The target was a bacterial BFD-like [2Fe-2S]-binding domain-containing protein.

Target sequence: MNEAEIIEGLKVVCICKGIRRRTFLNLVAAGTRTLPELQKATGAGSGPCGGRRCTPRLQELLASLEDLGSSTAEESL

Starting antibody Fv, numbered sequentially along each chain: VH: QVQLQESGGGLVQPRGSLKLSCAASGFTFSDYHMNWVRQAPGKGLEWVARINKKSKSYATYYADSVRDRFTISRDDSQSMLYLQMNNLKTEDTGIYYCVRFGFGTAGLYWGQGTTLTVSS VL: DIQLTQSPSSLAVSAGEKVTMNCKSSQNVYSAKYLLNLLAWYRQKPGQSPKLLIYWASFRASGVPDRFTGSGSGTDFTLTISSVQAEDLAVYYCKQFHGLHTFGGGTKLEIK

Predicted structure:
């Protein structure tokens, strides 16, 4: 795993709860695949902000996972 | 209701050329990468080419076996996918499928296939 | 290109038996960016187009029965059918999408 991939995994997706990208990806790898399931497992969307900032970011992450079937990870950068 | 329909197959001599078409309907064509996959008689599947969706600048990719001989293209205004095949070889013989790869809600869709025969 | 080698090339079993088939890649197909193995399994029944069974090595596609299980990581992957049924007569292909997409050569499953 290169430095850029490590840094990408450490980026905060849910600011209010301080939840990082790799936390959501680990849940996906373990079988959690929907926005409600990810929110339930992490507490995302339940903080003071009510999910205003993190829900769109989670939706974007889930959309990028859907796109993997049509592209290669190596070609994204 | 997603439909993919290939056309343009036929009998061609070695070193000949042929252009395949695929008509797509039931989805926003410009939002999806599109692929050609072929299957030689009695053989397995072989991915041939991909053209990326509009948001990925229509980048193209080819299997080594067809690089520099085949050109994939698309016309999003007509929801059409194309494969221009030049300098055809007998090993190019097979059924050619228009394919939209995907998982989950995106789904996987194959056309019915169009047959190319390269024979002298 | 990443080569996928499937084994066995064919096998025949009785209905109700457990079947295991293997797919070995020439390169690691794990994505550290997504923490997923970029490998899928497809089933092609006679006269039909391929259908997706498994993606990301172990995730069942919608509508796929629980008897189909994908496992493995990195370079070694397995598709298991816990109790084979008559409609499972097909050729099974693995495909990687870590690099340019490539299919394995297929495993033909026949029911005695």
């Amino acid at each position: 795993m290169n430095e850029a991939e490590i840094i990408e995994g450490l980026k905060v997706v849910c600011i209010c709860k301080g939840i990082r990208r790799r936390t959501f990806l680990n849940l996906v790898a373990a079988g959690t695949r929907t926005l409600p399931e990810l929110q339930k497992a992490t507490g995302a969307g339940s903080g003071p902000c009510g999910g205003r900032r993190c829900t769109p970011r989670l939706q974007e992450l889930l959309a990028s996972l859907e796109d993997l079937g049509s592209s290669t990870a190596e070609e994204s950068l | 209701q997603v439909q993919l329909q290939e056309s343009g197959g036929g009998l061609v001599q070695p070193r000949g050329s042929l252009k395949l078409s695929c008509a797509a309907s039931g989805f926003t064509f410009s939002d999806y990468h599109m692929n050609w996959v072929r299957q030689a008689p009695g053989k397995g599947l072989e991915w041939v080419a991909r053209i990326n969706k509009k948001s990925k600048s229509y980048a193209t990719y080819y299997a080594d076996s067809v690089r520099d001989r085949f050109t994939i293209s698309r016309d999003d205004s007509q929801s059409m996918l194309y494969l221009q095949m030049n300098n055809l070889k007998t090993e190019d013989t097979g059924i050619y499928y228009c394919v939209r790869f995907g998982f989950g809600t995106a789904g996987l869709y194959w056309g019915q296939g169009t047959t190319l025969t390269v024979s002298s | 290109d990443i080569q996928l080698t499937q084994s066995p090339s064919s096998l025949a079993v009785s209905a109700g038996e457990k079947v295991t088939m293997n797919c070995k890649s020439s390169q690691n197909v794990y994505s550290a960016k997504y923490l997923l193995n970029l490998l899928a399994w497809y089933r092609q029944k006679p006269g039909q187009s391929p259908k997706l069974l498994i993606y990301w090595a172990s995730f069942r596609a919608s509508g796929v029965p629980d008897r189909f299980t994908g496992s493995g990581s990195g370079t070694d992957f397995t598709l298991t059918i816990s109790s084979v049924q008559a409609e499972d007569l097909a050729v099974y292909y693995c495909k990687q999408f870590h690099g340019l997409h490539t299919f394995g050569g297929g495993t033909k499953l026949e029911i005695k």

All structures and binding effects here were computed and would need confirming by experiment.

## Candidate 1: light-chain 56

With leucine in place of light-chain Trp56, the binder likely ranked below the parent sequence. The tryptophan in CDR-L2 had rested against target Leu65 and Leu68, and the variant could not be placed reliably. Leucine may have been too small to cover that hydrophobic pair.

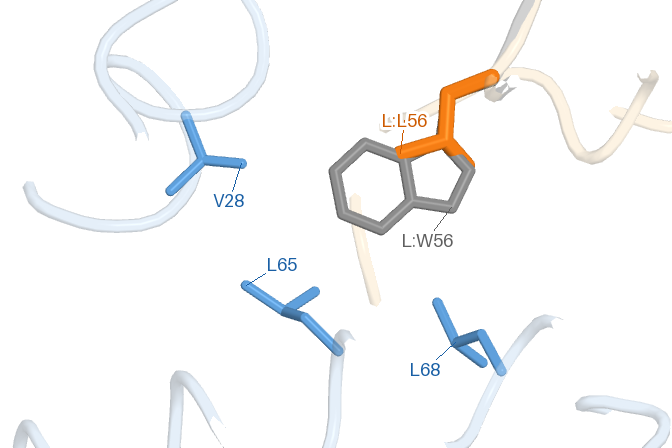
Leucine in place of light-chain Trp56, overlaid on the parent pose near target Val28, Leu65 and Leu68 (old side chain gray, new orange, target blue). These views use one predicted model apiece and draw its polar contacts as dashes; some don't hold up in repeat predictions, and the text doesn't count them.

## Candidate 2: light-chain 35 and 36

Predicted affinity with phenylalanine in place of light-chain Leu35 and isoleucine in place of Leu36 stood below the parent's. In CDR-L1, Leu35 had touched target Leu25 and Asn26, and Leu36 target Ala29. Both replacements were hydrophobic but differently shaped; no dependable pose emerged to separate their effects.

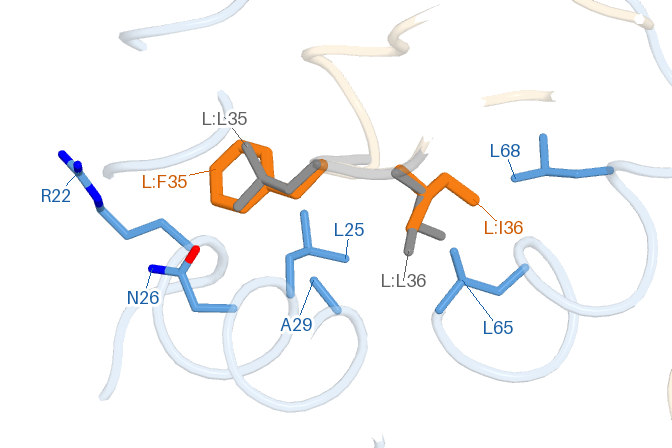
Light-chain Phe35 and Ile36 near target Leu25, Asn26 and Ala29.

## Candidate 3: heavy-chain 104

With leucine in place of heavy-chain Gly104, the modelled association was far weaker than the parent's. This CDR-H3 glycine had only grazed target Glu66. The variant's placement was uncertain, leaving the loss unexplained.

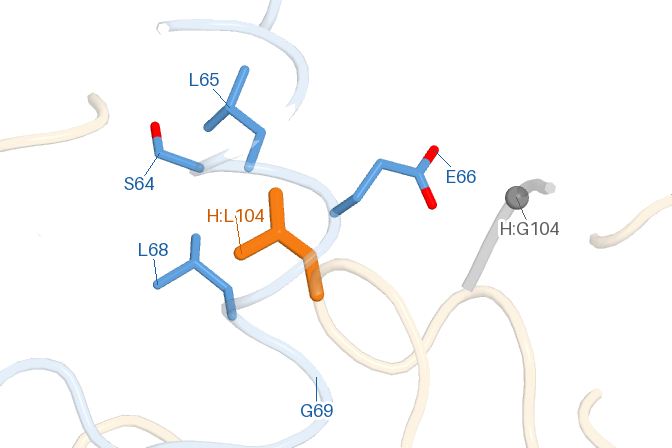
Heavy-chain Leu104 overlaid on the parent pose near target Glu66.

## Candidate 4: light-chain 32

Glycine in place of light-chain Ala32 was predicted to render the binder more potent. Alanine in CDR-L1 had leaned on target Met1, whereas glycine just brushed Met1 and Glu5. Elsewhere, heavy-chain Tyr61 gained a hydrogen bond to target Glu75, while target Asn26 and Gly69 lost light-chain contacts. Removing the methyl group perhaps let the loop settle more comfortably. The edit was carried forward.

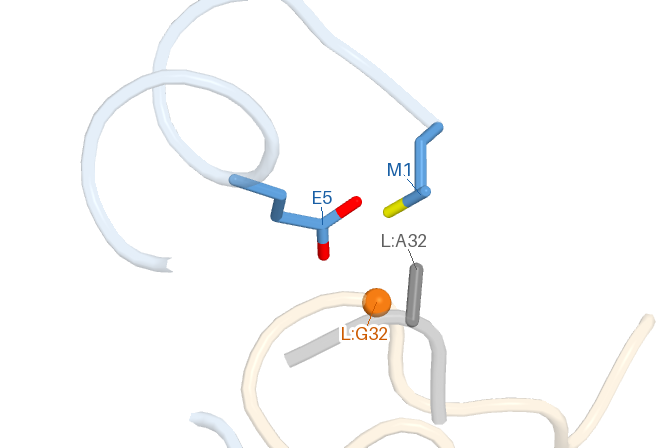
Light-chain Gly32 beside target Met1 and Glu5.

## Candidate 5: light-chain 36

The binder was altered by phenylalanine in place of light-chain Leu36, and its computed grip loosened. The ring reached beyond target Ala29 to Val28 and Leu65, but heavy-chain His33 lost its hydrogen bond to target Asp67. Extra hydrophobic contact apparently came at the expense of fit elsewhere.

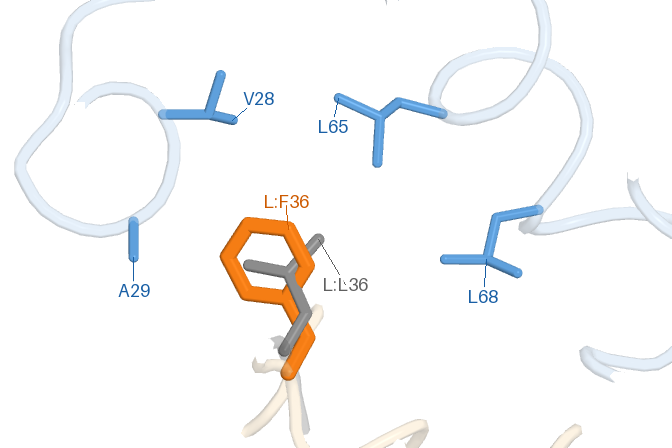
Light-chain Phe36 among target Val28, Ala29, Leu65 and Leu68.

## Candidate 6: light-chain 33

Set against the parent, the variant with tyrosine in place of light-chain Lys33 showed superior predicted binding. This CDR-L1 position kept its backbone hydrogen bond to target Arg21 and exchanged contact with Ser76 for Glu5, Glu8 and Leu77. The broad ring probably supplied more useful surface, and light-chain Gly32 gained a backbone hydrogen bond to target Glu5. This became the parent sequence.

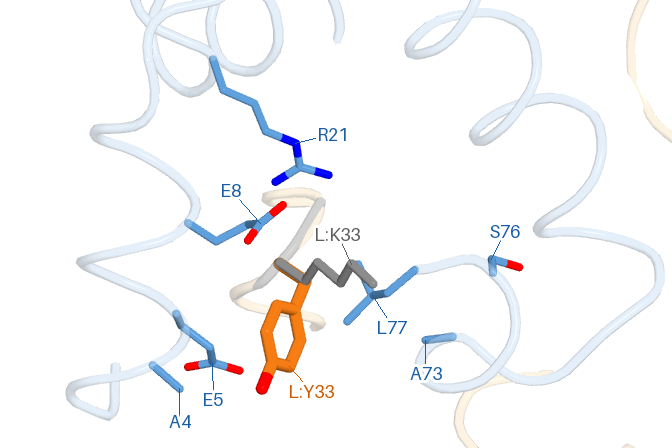
Light-chain Tyr33 near target Glu5, Glu8, Arg21 and Leu77.

## Candidate 7: light-chain 32

With valine in place of light-chain Gly32, the binder likely ranked far below the parent. Valine pressed against target Met1 and Glu5, but the backbone bond to Glu5 vanished and light-chain Leu35 lost touch with Met1. The branched side chain seemed to crowd the site.

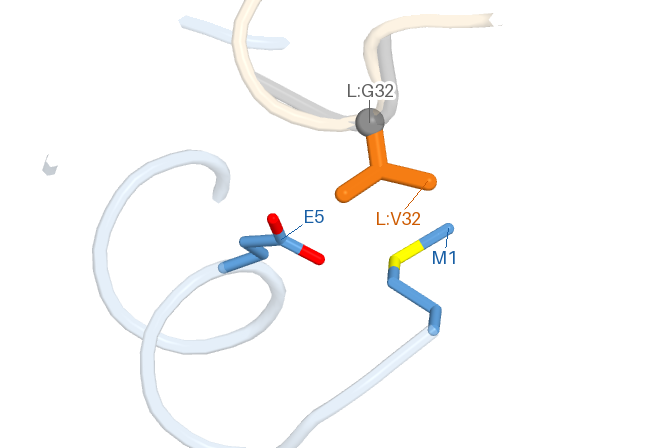
Light-chain Val32 beside target Met1 and Glu5.

## Candidate 8: heavy-chain 33

Expected affinity with asparagine in place of heavy-chain His33 stood about level with the parent's. The CDR-H1 histidine had hydrogen-bonded to target Asp67; asparagine bonded to Ser70 instead, while heavy-chain Phe101 and light-chain His101 lost contact with that serine. Gains and losses apparently balanced, and histidine stayed.

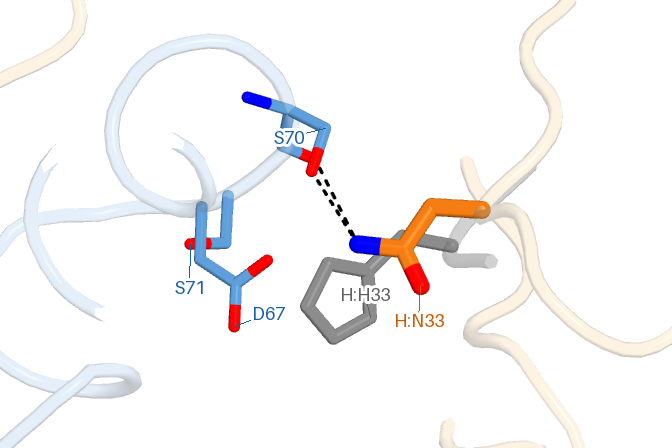
Heavy-chain Asn33 near target Asp67, Ser70 and Ser71.

## Candidate 9: light-chain 55

With aspartate in place of light-chain Tyr55, the modelled association was far weaker. The framework tyrosine had hydrogen-bonded to target Arg33. Aspartate, despite its complementary charge, made no lasting contact, presumably being too short. Heavy-chain links to target Asp67, Gly69 and Glu75 were also lost.

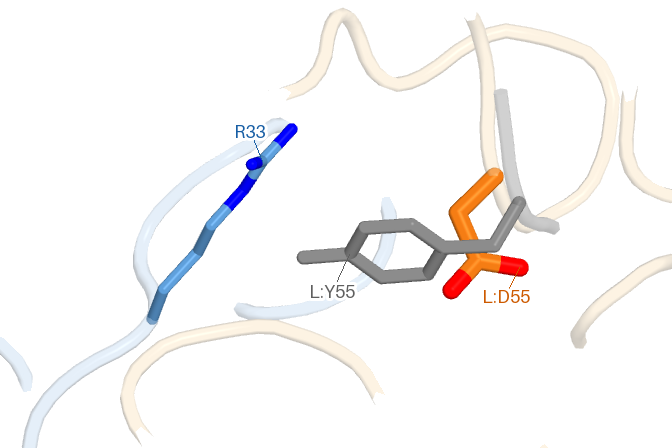
Light-chain Asp55 and target Arg33.

## Candidate 10: light-chain 59 and 97

Leucine in place of light-chain Phe59, with histidine in place of Phe97, was predicted to render the binder more potent. In CDR-L2, Leu59 kept contact with target Gly31 but gave up Ala29 and Arg33. In CDR-L3, Phe97 had lain against target Leu68 and Gly69; histidine still touched Leu68 and hydrogen-bonded to the backbone of Leu68, Ser71 and Ala73. Light-chain His98 and His101 also gained bonds to this stretch, although Gly32 lost its bond to target Glu5. The polar network plausibly helped, but neither edit was tested alone. Both were carried forward.

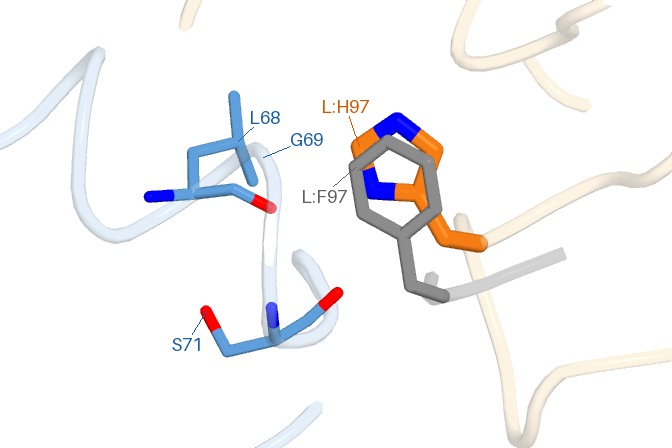
Light-chain His97 near target Leu68, Gly69 and Ser71.

## Candidate 11: light-chain 55 and 60

The binder was altered by arginine in place of light-chain Tyr55 and phenylalanine in place of Arg60, and its computed grip loosened greatly. Position 60, in CDR-L2, made no stable contact either way. Arg55 replaced the hydrogen bond to target Arg33 with a nearby like charge, and the pose moved. Repulsion was a plausible cause, though not isolated.

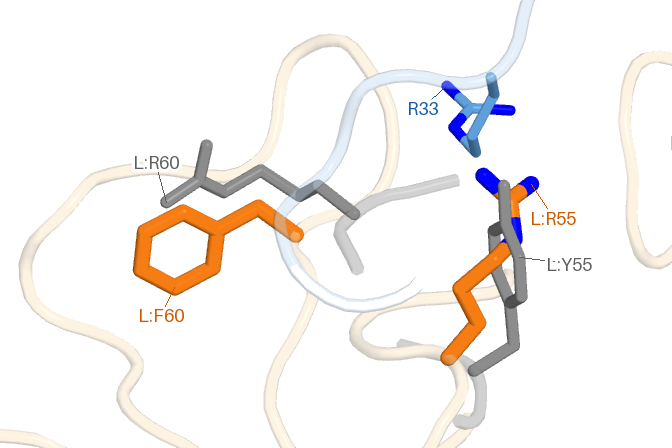
Light-chain Arg55 and Phe60 with target Arg33.

## Candidate 12: light-chain 33 and 59

The variant with aspartate in place of light-chain Tyr33 and phenylalanine in place of Leu59 showed far inferior predicted binding. In this parent, Tyr33 had hydrogen-bonded to target Glu8 and rested on Arg21, while Leu59 touched target Gly31. No trustworthy pose resulted. A carboxylate near Glu8 might have been repelled, but either edit could have contributed.

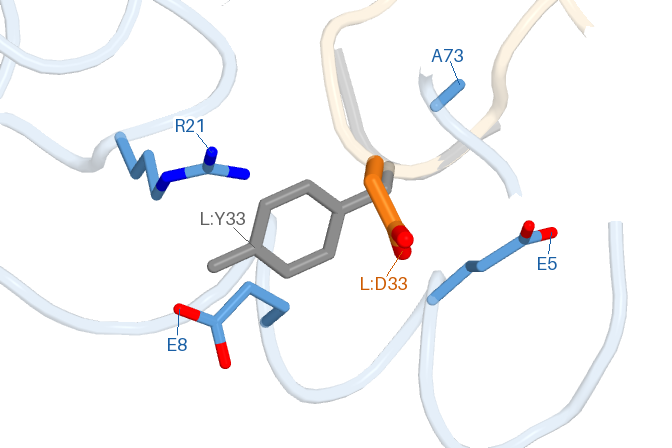
Light-chain Asp33 overlaid on the parent pose near target Glu5, Glu8 and Arg21.

## Candidate 13: heavy-chain 101 and light-chain 33

With arginine in place of heavy-chain Phe101 and phenylalanine in place of light-chain Tyr33, the binder likely ranked below the parent. Arginine in CDR-H3 scarcely reached target Ser70, which the ring had covered. Phe33, lacking a hydroxyl, touched target Glu8 without hydrogen-bonding to it. The pose shifted, and heavy-chain bonds to target Glu66 and Asp67 were lost. Either edit might have been responsible.

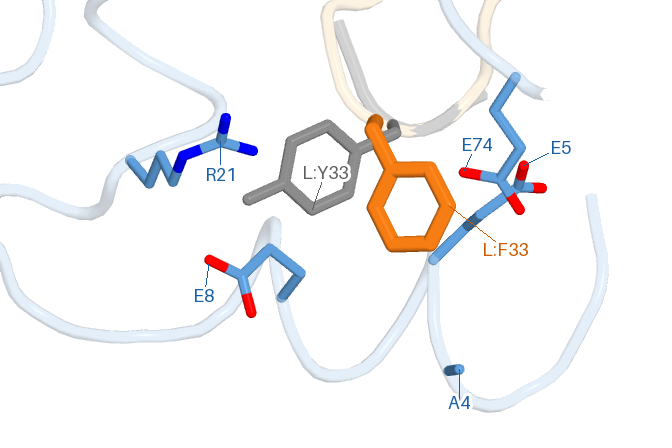
Light-chain Phe33 near target Glu5, Glu8 and Arg21.

## Candidate 14: heavy-chain 104

Expected affinity with histidine in place of heavy-chain Gly104 stood roughly level with the parent's. Histidine reached target Arg33, while heavy-chain Thr105 lost a hydrogen bond to target Glu66. Size alone therefore seemed not to explain leucine's earlier result. Glycine was retained.

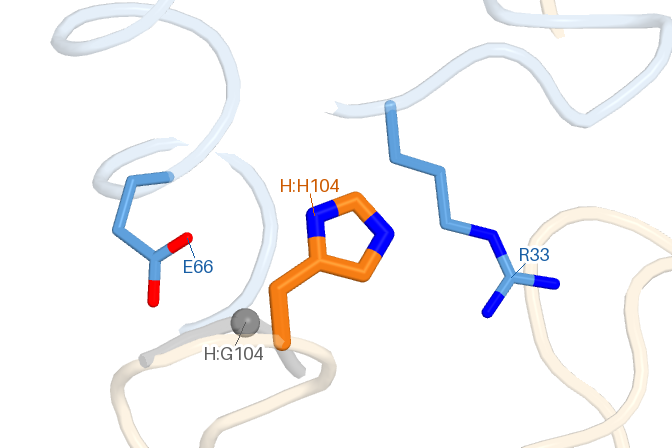
Heavy-chain His104 near target Arg33 and Glu66.

## Candidate 15: heavy-chain 101 and light-chain 59

With leucine in place of heavy-chain Phe101 and phenylalanine in place of light-chain Leu59, the modelled association was weaker. Leu101 still met target Ser70. Phe59 traded target Gly31 for Ala29 and Arg33, and light-chain Trp56 lost contact with target Val28. The ring may have disturbed that neighbour, but the edits were not separated.

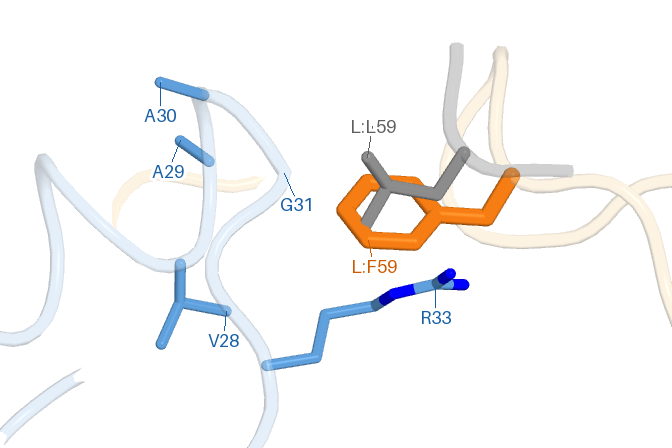
Light-chain Phe59 near target Val28, Ala29, Gly31 and Arg33.

## Candidate 16: light-chain 32 and 33

Aspartate in place of light-chain Gly32, with alanine in place of Tyr33, was predicted to render the binder far less potent. Asp32 brought negative charge close to target Glu5. Ala33 kept the backbone bond to target Arg21 but lost the tyrosine's side-chain contacts with Glu8 and Arg21. Repulsion and lost surface may both have mattered.

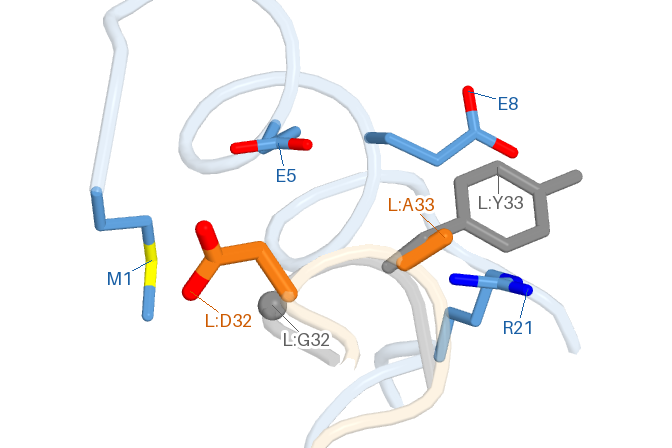
Light-chain Asp32 and Ala33 near target Met1, Glu5, Glu8 and Arg21.

## Candidate 17: light-chain 32

The binder was altered by alanine in place of light-chain Gly32, and its computed grip loosened. Like valine, alanine touched target Met1 and Glu5 while light-chain Leu35 lost Met1. Even a methyl group appeared unwelcome here.

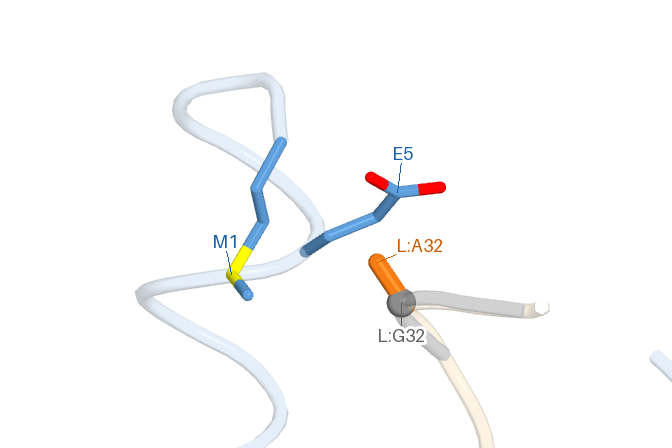
Light-chain Ala32 beside target Met1 and Glu5.

## Candidate 18: heavy-chain 105

The variant with valine in place of heavy-chain Thr105 was essentially indistinguishable from the parent in predicted binding. This CDR-H3 position lost its hydroxyl bond to target Glu66 but kept the backbone bond, suggesting that the hydroxyl added little. Threonine stayed.

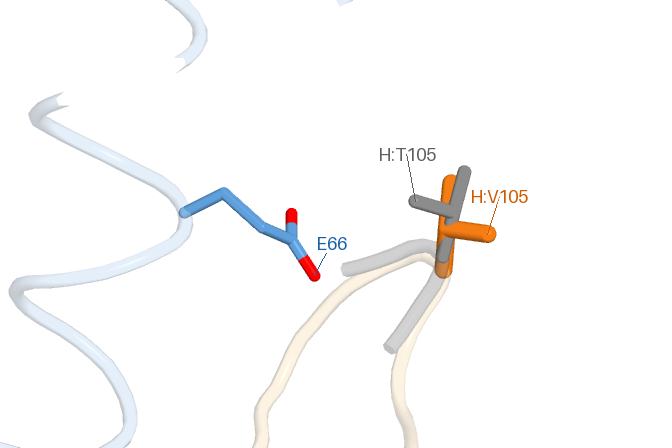
Heavy-chain Val105 beside target Glu66.

## What the predictions favored

The best design was candidate 10, carrying light-chain Gly32, Tyr33, Leu59 and His97. Its interface was modelled with confidence, and its predicted binding far exceeded that of the starting antibody.

Final sequence: VH: QVQLQESGGGLVQPRGSLKLSCAASGFTFSDYHMNWVRQAPGKGLEWVARINKKSKSYATYYADSVRDRFTISRDDSQSMLYLQMNNLKTEDTGIYYCVRFGFGTAGLYWGQGTTLTVSS VL: DIQLTQSPSSLAVSAGEKVTMNCKSSQNVYSGYYLLNLLAWYRQKPGQSPKLLIYWASLRASGVPDRFTGSGSGTDFTLTISSVQAEDLAVYYCKQHHGLHTFGGGTKLEIK

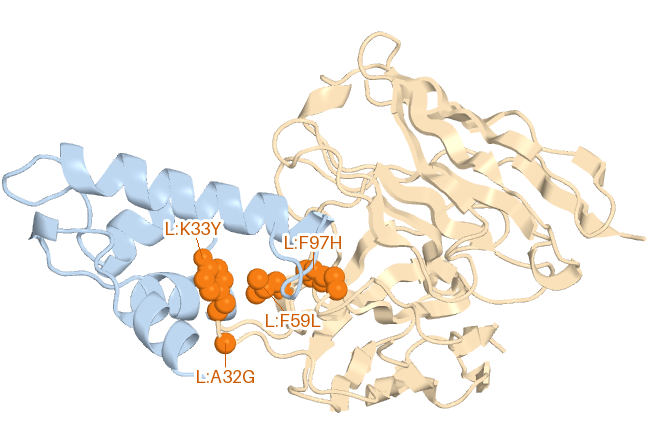
The final complex, with the target pale blue, the binder pale orange and side chains differing from the start as orange spheres.

On the light chain, the predictions favored Trp56 over target Leu65 and Leu68, leucines at 35 and 36 against Leu25 and Ala29, and Tyr55 reaching Arg33. Near the target's N-terminus, they favored glycine at 32 followed by a tyrosine able to bond with Glu8. His97, bonding to the target backbone between Leu68 and Ala73, was favored in combination with Leu59.

The heavy chain held target Glu66 through the backbone of Thr105 and Ala106, Asp67 through His33 and Lys53, Glu75 through Arg50, and Gly69 and Ser70 through Phe103 and Phe101. It tolerated asparagine at 33, histidine at 104 and valine at 105, but not leucine at 104.

The predictions argued against any side chain tried at light-chain 32, extra bulk at 36, and smaller residues at 55 or 56. Less directly, they disfavored acidic groups near target Glu5 and Glu8 and positive charge beside Arg33. Added contact alone did not ensure better predicted binding when existing interactions were lost.